The site on this flavin reductase-like domain-containing protein poses a problem of mixed chemistry. Aliphatic and aromatic side chains lie among aspartates, arginines and glycines, spread over helix, strand and loop. A binder has to cover that uneven surface while making up for the water it strips from the polar groups.

Target sequence: MSFDDFTALVDSPVYVVTASADGQRAGCLVGFAGQCSLQPERFVVWLSTANHTYLVARQATVLAVHLLPQDHSLAERFGARCGADADKFDGLDWTEGPEGTPLLTDAVARFTGQILDRFDGGDHIGFLLAPLTVDANGGTPLSLHQTLDITAGHPA

The starting design is a helical minibinder of 66 residues: SNLPFSDEEFDIIEAIWNAVEAGDYEEAYEYFIELLESVLERKGTLTETDIGQAEYVFVNILRQNQ

Predicted structure:
Amino acid sequence: MSFDDFTALVDSPVYVVTASADGQRAGCLVGFAGQCSLQPERFVVWLSTANHTYLVARQATVLAVHLLPQDHSLAERFGARCGADADKFDGLDWTEGPEGTPLLTDAVARFTGQILDRFDGGDHIGFLLAPLTVDANGGTPLSLHQTLDITAGHPA
Amino acid sequence: SNLPFSDEEFDIIEAIWNAVEAGDYEEAYEYFIELLESVLERKGTLTETDIGQAEYVFVNILRQNQ
């Protein structure tokens, strides 16, 4: 019996987290995230230290967190199979939010958050977020277990 | 705060990423060695955890650029 036997049963939304700093923008698929306080409202996302998005995010003051639509196009674009880096945003419908943070137009919902603190989780760094702006377009968010049909590795 | 790498070490990690993206795998490996050297110098030792964290980063950067 391994820890994988426990985590395989855990389902959650899958997210795309985006960041901008020093003229660079990045984004990645995120499976480790969740609300961690009701009052004040707080949310944590966990970014892999090997992911280029983390390298941009460590220089950022704001992140955007997106819930994804049921079609897998956004998840595939930002997932681990994407080898092309800066091109994740090319041809995608997005706008600039606070501090230049990319906001994905087709997200089911998204929020921007002020980075309050960072935590060592091991191979992932947690980013504590205070919500700044919230937009919801509607629709059923894509879940982690619904992405198991994607042949790429696990989200970051 | 309590992060696995210093700011300088994350700059080295970014250099690894850039080298791998450009297909400069020999240079990426040289930066990986530099990362280990920096951790050793900063901490005075390299534990199995330190090596594992650096290896995780290097292997996954290589994997992401395939």

All structures and binding outcomes here come from computer prediction, and none is measured. The starting design cannot be placed on the target with confidence. Each variant is made from, and compared with, the best design so far, called the current lead.

## Variant 1: Glu27→Leu and Gln53→Leu

Glu27→Leu in the binder's second helix and Gln53→Leu in its third together come out ahead in the prediction, and both are carried forward. The binder now takes a defined position, with Leu53 resting against target Asp123 and Leu27 making no consistent target contact. Leucine favors helices and adds nonpolar surface, so either substitution could help, and neither can be credited alone.

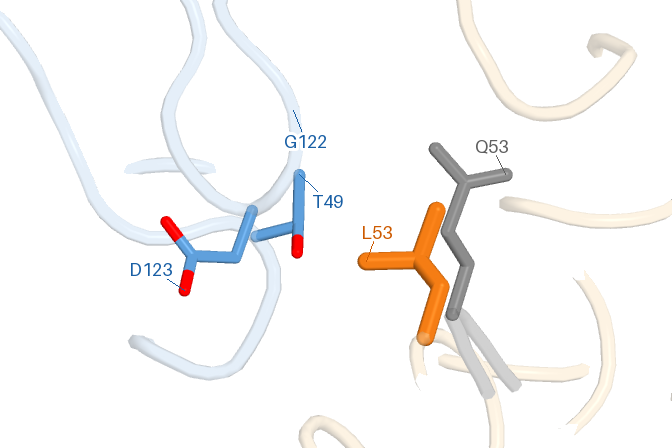
Gln53→Leu beside target Thr49, Gly122 and Asp123, with the old side chain in gray, the new one in orange and target residues in blue. Dashes in these pictures mark polar contacts in a single prediction; the description keeps to bonds found in a majority of the models.

## Variant 2: Leu53→Thr

With Leu53→Thr, the design falls far behind in the prediction, so Leu53 stays. Where leucine lies against target Asp123 in the current lead, the variant has no reliable binding geometry at all. Threonine branches next to the backbone and is a poor helix former, so it may unsettle the third helix where that helix meets the target loop.

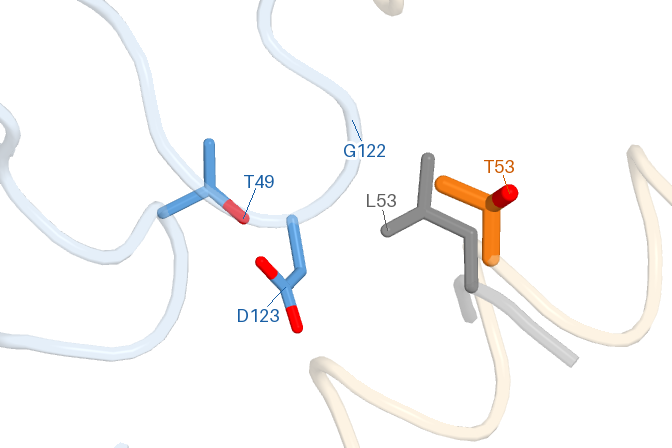
Leu53→Thr with target Thr49, Gly122 and Asp123.

## Variant 3: Trp17→Ser

Trp17→Ser, in the first helix, comes out behind and is dropped. The tryptophan covers target His52 and Leu55, whereas serine holds no lasting contact and the binder sits differently. The broad indole ring probably helps to locate the binder on the target helix, a job for which serine is too small.

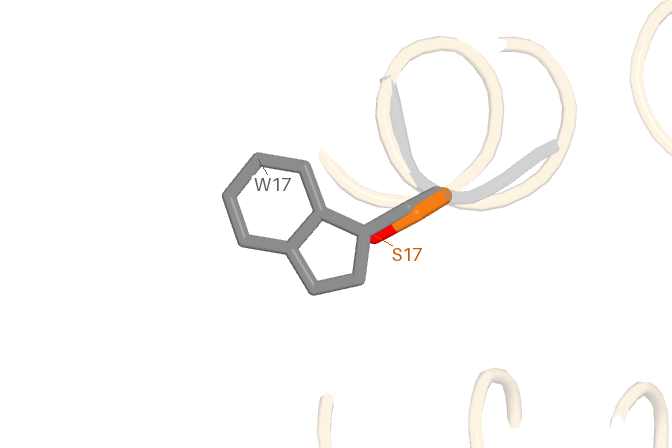
Trp17→Ser, with the old binder superposed on the new pose and no target residue near enough to draw.

## Variant 4: Thr49→Arg and Asn65→Phe

The prediction puts the third-helix pair Thr49→Arg and Asn65→Phe ahead, making this variant the current lead. Neither old residue engages the target steadily. Arg49 now forms a salt bridge with target Asp120, and Phe65 lies over target Gly83 and Ala84, whose small size plausibly lets a ring approach the backbone. Both contacts make chemical sense, but this variant does not separate their contributions.

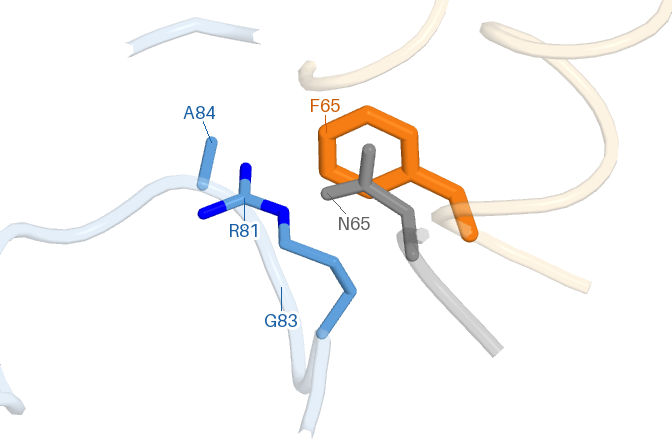
Asn65→Phe near target Arg81, Gly83 and Ala84.

## Variant 5: Leu3→Thr

Leu3→Thr, in the binder's N-terminal loop, comes out about level, and the current lead keeps Leu3. Leucine touches target Arg118, Phe119 and Ile125, while threonine retains only Ile125. However, binder Asn2 gains a hydrogen bond to target Asp120, backbone to backbone, which may offset the lost packing.

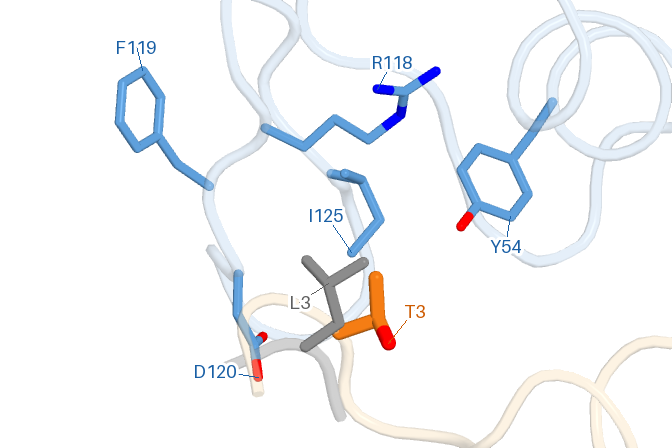
Leu3→Thr with target Arg118, Phe119, Asp120 and Ile125.

## Variant 6: Phe10→Tyr and Phe32→Tyr

Combining Phe10→Tyr in the first helix with Phe32→Tyr in the second leaves the design behind in the prediction, and the pair is not kept. Phe10 nestles among target Thr49, Tyr54 and Arg58. Tyr10 stays against the latter two and adds a hydrogen bond to Tyr54, but loses Thr49. Position 32 has no stable target contact with either ring. The added hydrogen bond is evidently not enough to make the pair an improvement.

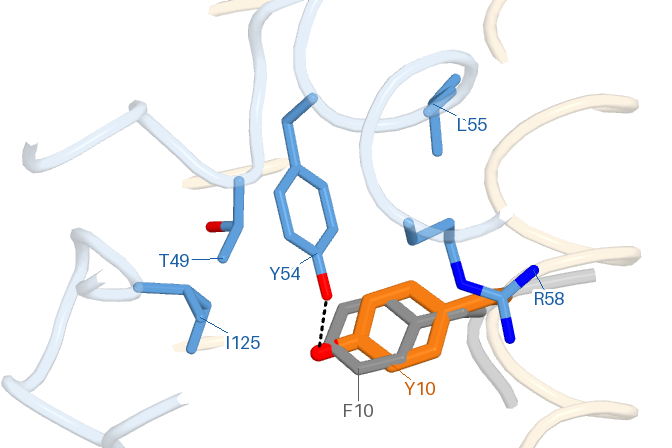
Phe10→Tyr among target Thr49, Tyr54, Leu55 and Arg58.

## Variant 7: Pro4→Phe

Pro4→Phe, in the N-terminal loop, lands far behind and is discarded. Proline sits against target Asp120 and Ile125, and with phenylalanine the complex is no longer confidently modelled. Proline's ring may hold the loop in a shape that suits the target strands, or the larger side chain may simply lack room.

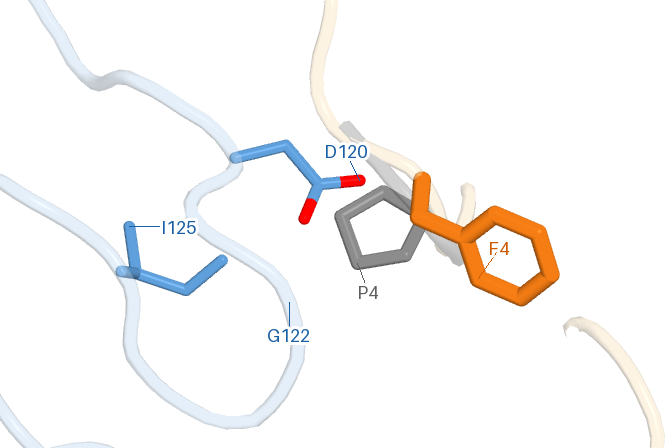
Pro4→Phe beside target Asp120, Gly122 and Ile125.

## Variant 8: Phe65→Ile

Near the binder's C terminus, Phe65→Ile comes out behind in the prediction, so Phe65 remains. The packing over target Gly83 and Ala84 disappears, and isoleucine only grazes target Arg81. Being hydrophobic therefore seems insufficient here, and the reach and flat face of the ring probably matter.

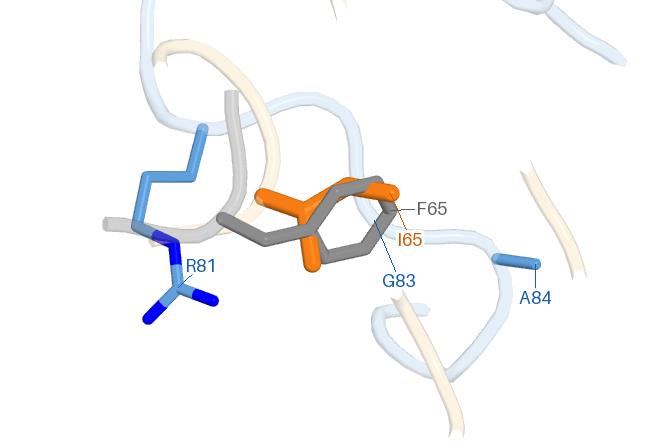
Phe65→Ile with target Arg81, Gly83 and Ala84.

## Variant 9: Arg49→Met

The Arg49→Met variant trails the current lead and is set aside. The salt bridge to target Asp120 is lost, and methionine finds no steady partner in its place. Since methionine is also long and flexible, the comparison suggests that the positive charge is what makes arginine useful.

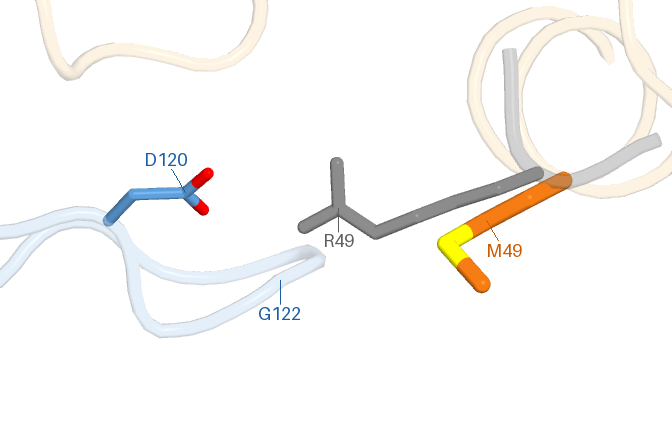
Arg49→Met near target Asp120 and Gly122.

## Variant 10: Leu3→Ala

Leu3→Ala puts the design far behind in the prediction and is not adopted. Leucine's packing against target Arg118, Phe119 and Ile125 gives way to an uncertain placement of the whole binder. Threonine is tolerated here and still reaches Ile125, so the position appears to need more bulk than a single methyl group supplies.

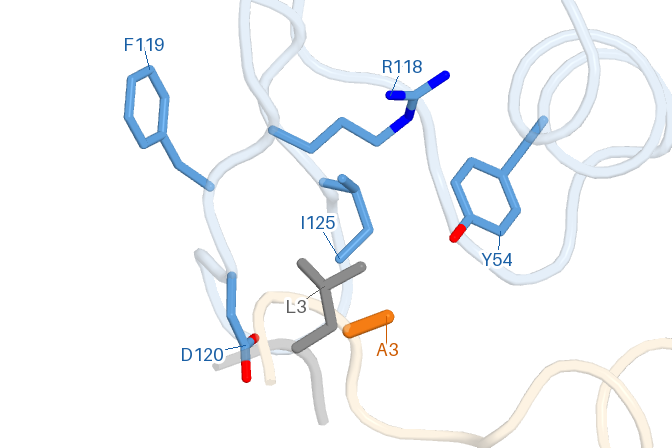
Leu3→Ala with target Arg118, Phe119, Asp120 and Ile125.

## Variant 11: Glu14→Ile

In the first helix, Glu14→Ile comes out far behind, and Glu14 is retained. Glutamate leans on target Leu55, which might seem to invite a hydrophobic replacement, yet the isoleucine variant yields no dependable complex. Perhaps the unbranched stem of glutamate packs while its charged tip stays in water, an arrangement isoleucine cannot copy. The contacts alone do not explain so large a loss.

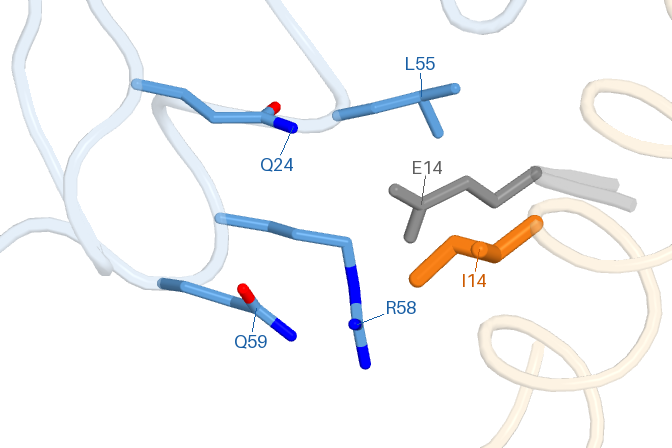
Glu14→Ile beside target Gln24, Leu55, Arg58 and Gln59.

## Variant 12: Leu53→Gln

The reversion Leu53→Gln runs roughly even in the prediction, leaving the current lead unchanged. Glutamine gives up the packing on target Asp123 and just brushes Gly122, while binder Phe65 picks up a contact with target Cys82. Leucine is thus dispensable in this background. Glutamine and leucine both suit a helix, which fits the idea that threonine's drawback is its shape. The gain in variant 1 may owe something to Leu27, although Arg49 and Phe65 could now be masking a benefit of Leu53.

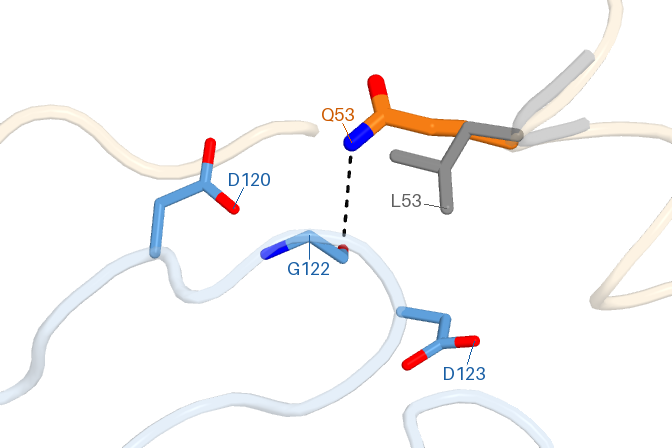
Leu53→Gln with target Asp120, Gly122 and Asp123.

## Variant 13: Phe10→Asp and Val57→Trp

Together, Phe10→Asp in the first helix and Val57→Trp in the third fall far behind, and neither is kept. In the current lead both residues touch target Thr49, and Phe10 also meets Tyr54 and Arg58. The variant has no trustworthy pose. Aspartate could place a charge where nonpolar packing is needed, and tryptophan could overfill the space valine occupies, but the two effects cannot be told apart.

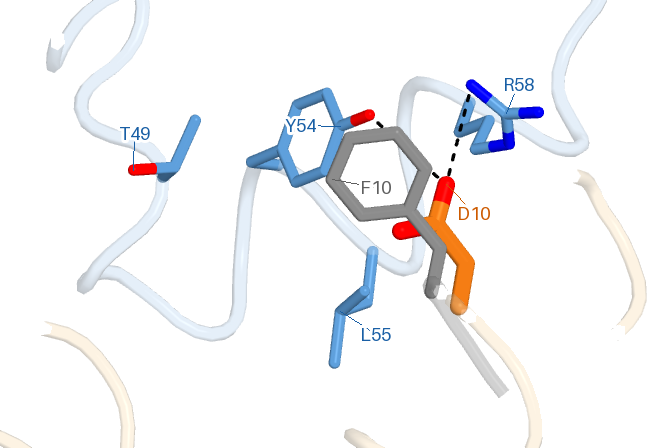
Phe10→Asp among target Thr49, Tyr54, Leu55 and Arg58.

## Variant 14: Phe32→Tyr

On its own, Phe32→Tyr comes out ahead in the prediction and joins the current lead. Neither ring keeps contact with the target, so the interface contacts do not explain the gain, and an effect within the binder is possible. Variant 6 differs from this one only by Tyr10, which points to that substitution as the cause of its setback. The extra hydroxyl at position 10 may cost more in packing than its hydrogen bond returns.

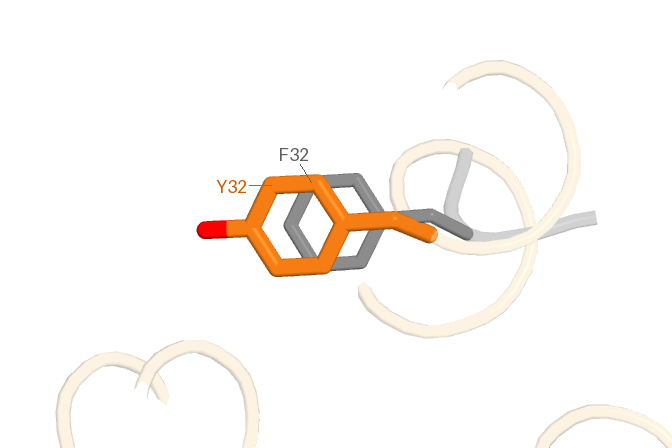
Phe32→Tyr, with no target residue close enough to show.

## Variant 15: Ala15→Asp

Ala15→Asp, in the first helix, moves the design ahead and is carried forward. Neither alanine nor aspartate has a persistent partner on the target. A change in the binder's surface polarity or charge might contribute, but no direct contact accounts for the result.

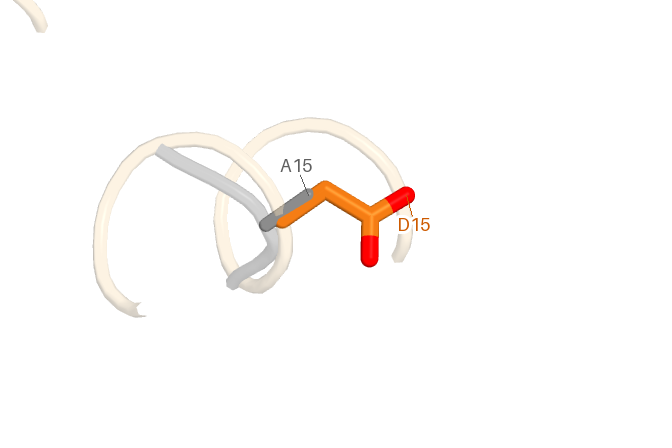
Ala15→Asp, with no target residue within drawing range.

## Variant 16: Thr45→Glu

Thr45→Glu, in the loop before the third helix, comes out behind in the prediction, so Thr45 stays. The contacts offer no explanation, since neither residue consistently meets the target. Threonine may better support the shape of this connecting loop.

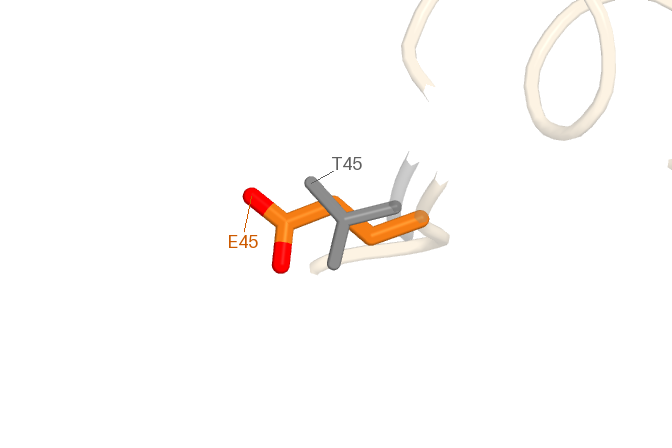
Thr45→Glu, with no target residue nearby to display.

## What this target wants from a binder

The best design is variant 15, which comes out far ahead of the start and has a confidently predicted interface. It carries Ala15→Asp, Glu27→Leu, Phe32→Tyr, Thr49→Arg, Gln53→Leu and Asn65→Phe.

Final sequence: SNLPFSDEEFDIIEDIWNAVEAGDYELAYEYYIELLESVLERKGTLTERDIGLAEYVFVNILRQFQ

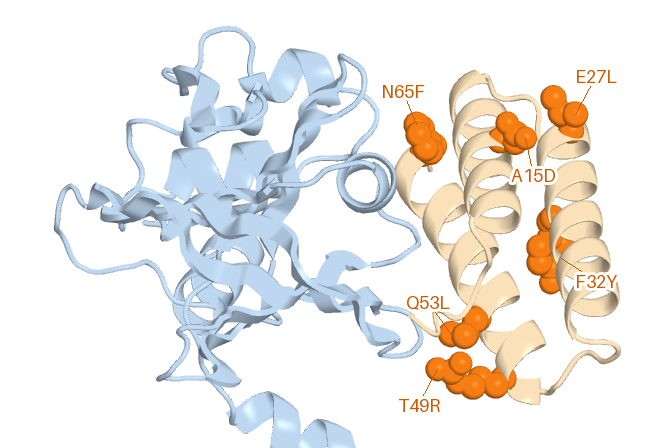
The whole final complex, with the target in pale blue, the binder in pale orange and side chains that differ from the start as orange spheres.

The predictions favor a binder that engages the site with its N-terminal loop and its first and third helices. In the loop, they favor proline at position 4 and enough bulk at position 3, leucine or threonine, to reach target Ile125. In the first helix, they favor Phe10 against target Thr49, Tyr54 and Arg58, Glu14 against Leu55, and Trp17 over His52 and Leu55. Binder Asp7 and Asp11 add modelled salt bridges to target Arg58, though no variant tests them.

Along the third helix, the predicted preferences are a positive charge at position 49 for target Asp120, a helix-friendly leucine or glutamine at 53, and an aromatic ring at 65 over target Gly83. Between these, binder Tyr56 hydrogen-bonds to target Ser48, binder Val57 and Ile61 cover target Thr49 and Ala50 respectively, and binder Gln64 hydrogen-bonds to the backbone of that alanine. None of these four is varied alone. Away from direct contact, Asp15, Tyr32 and Thr45 are preferred over the alternatives tried.

The predictions argue against cutting binder positions 3 or 17 down to very small side chains, replacing Pro4 with a bulky ring, adding a hydroxyl to Phe10, or removing the charge at 49. They also disfavor the β-branched residues tried at helical positions 14, 53 and 65, where shape appears to count for more than hydrophobicity alone.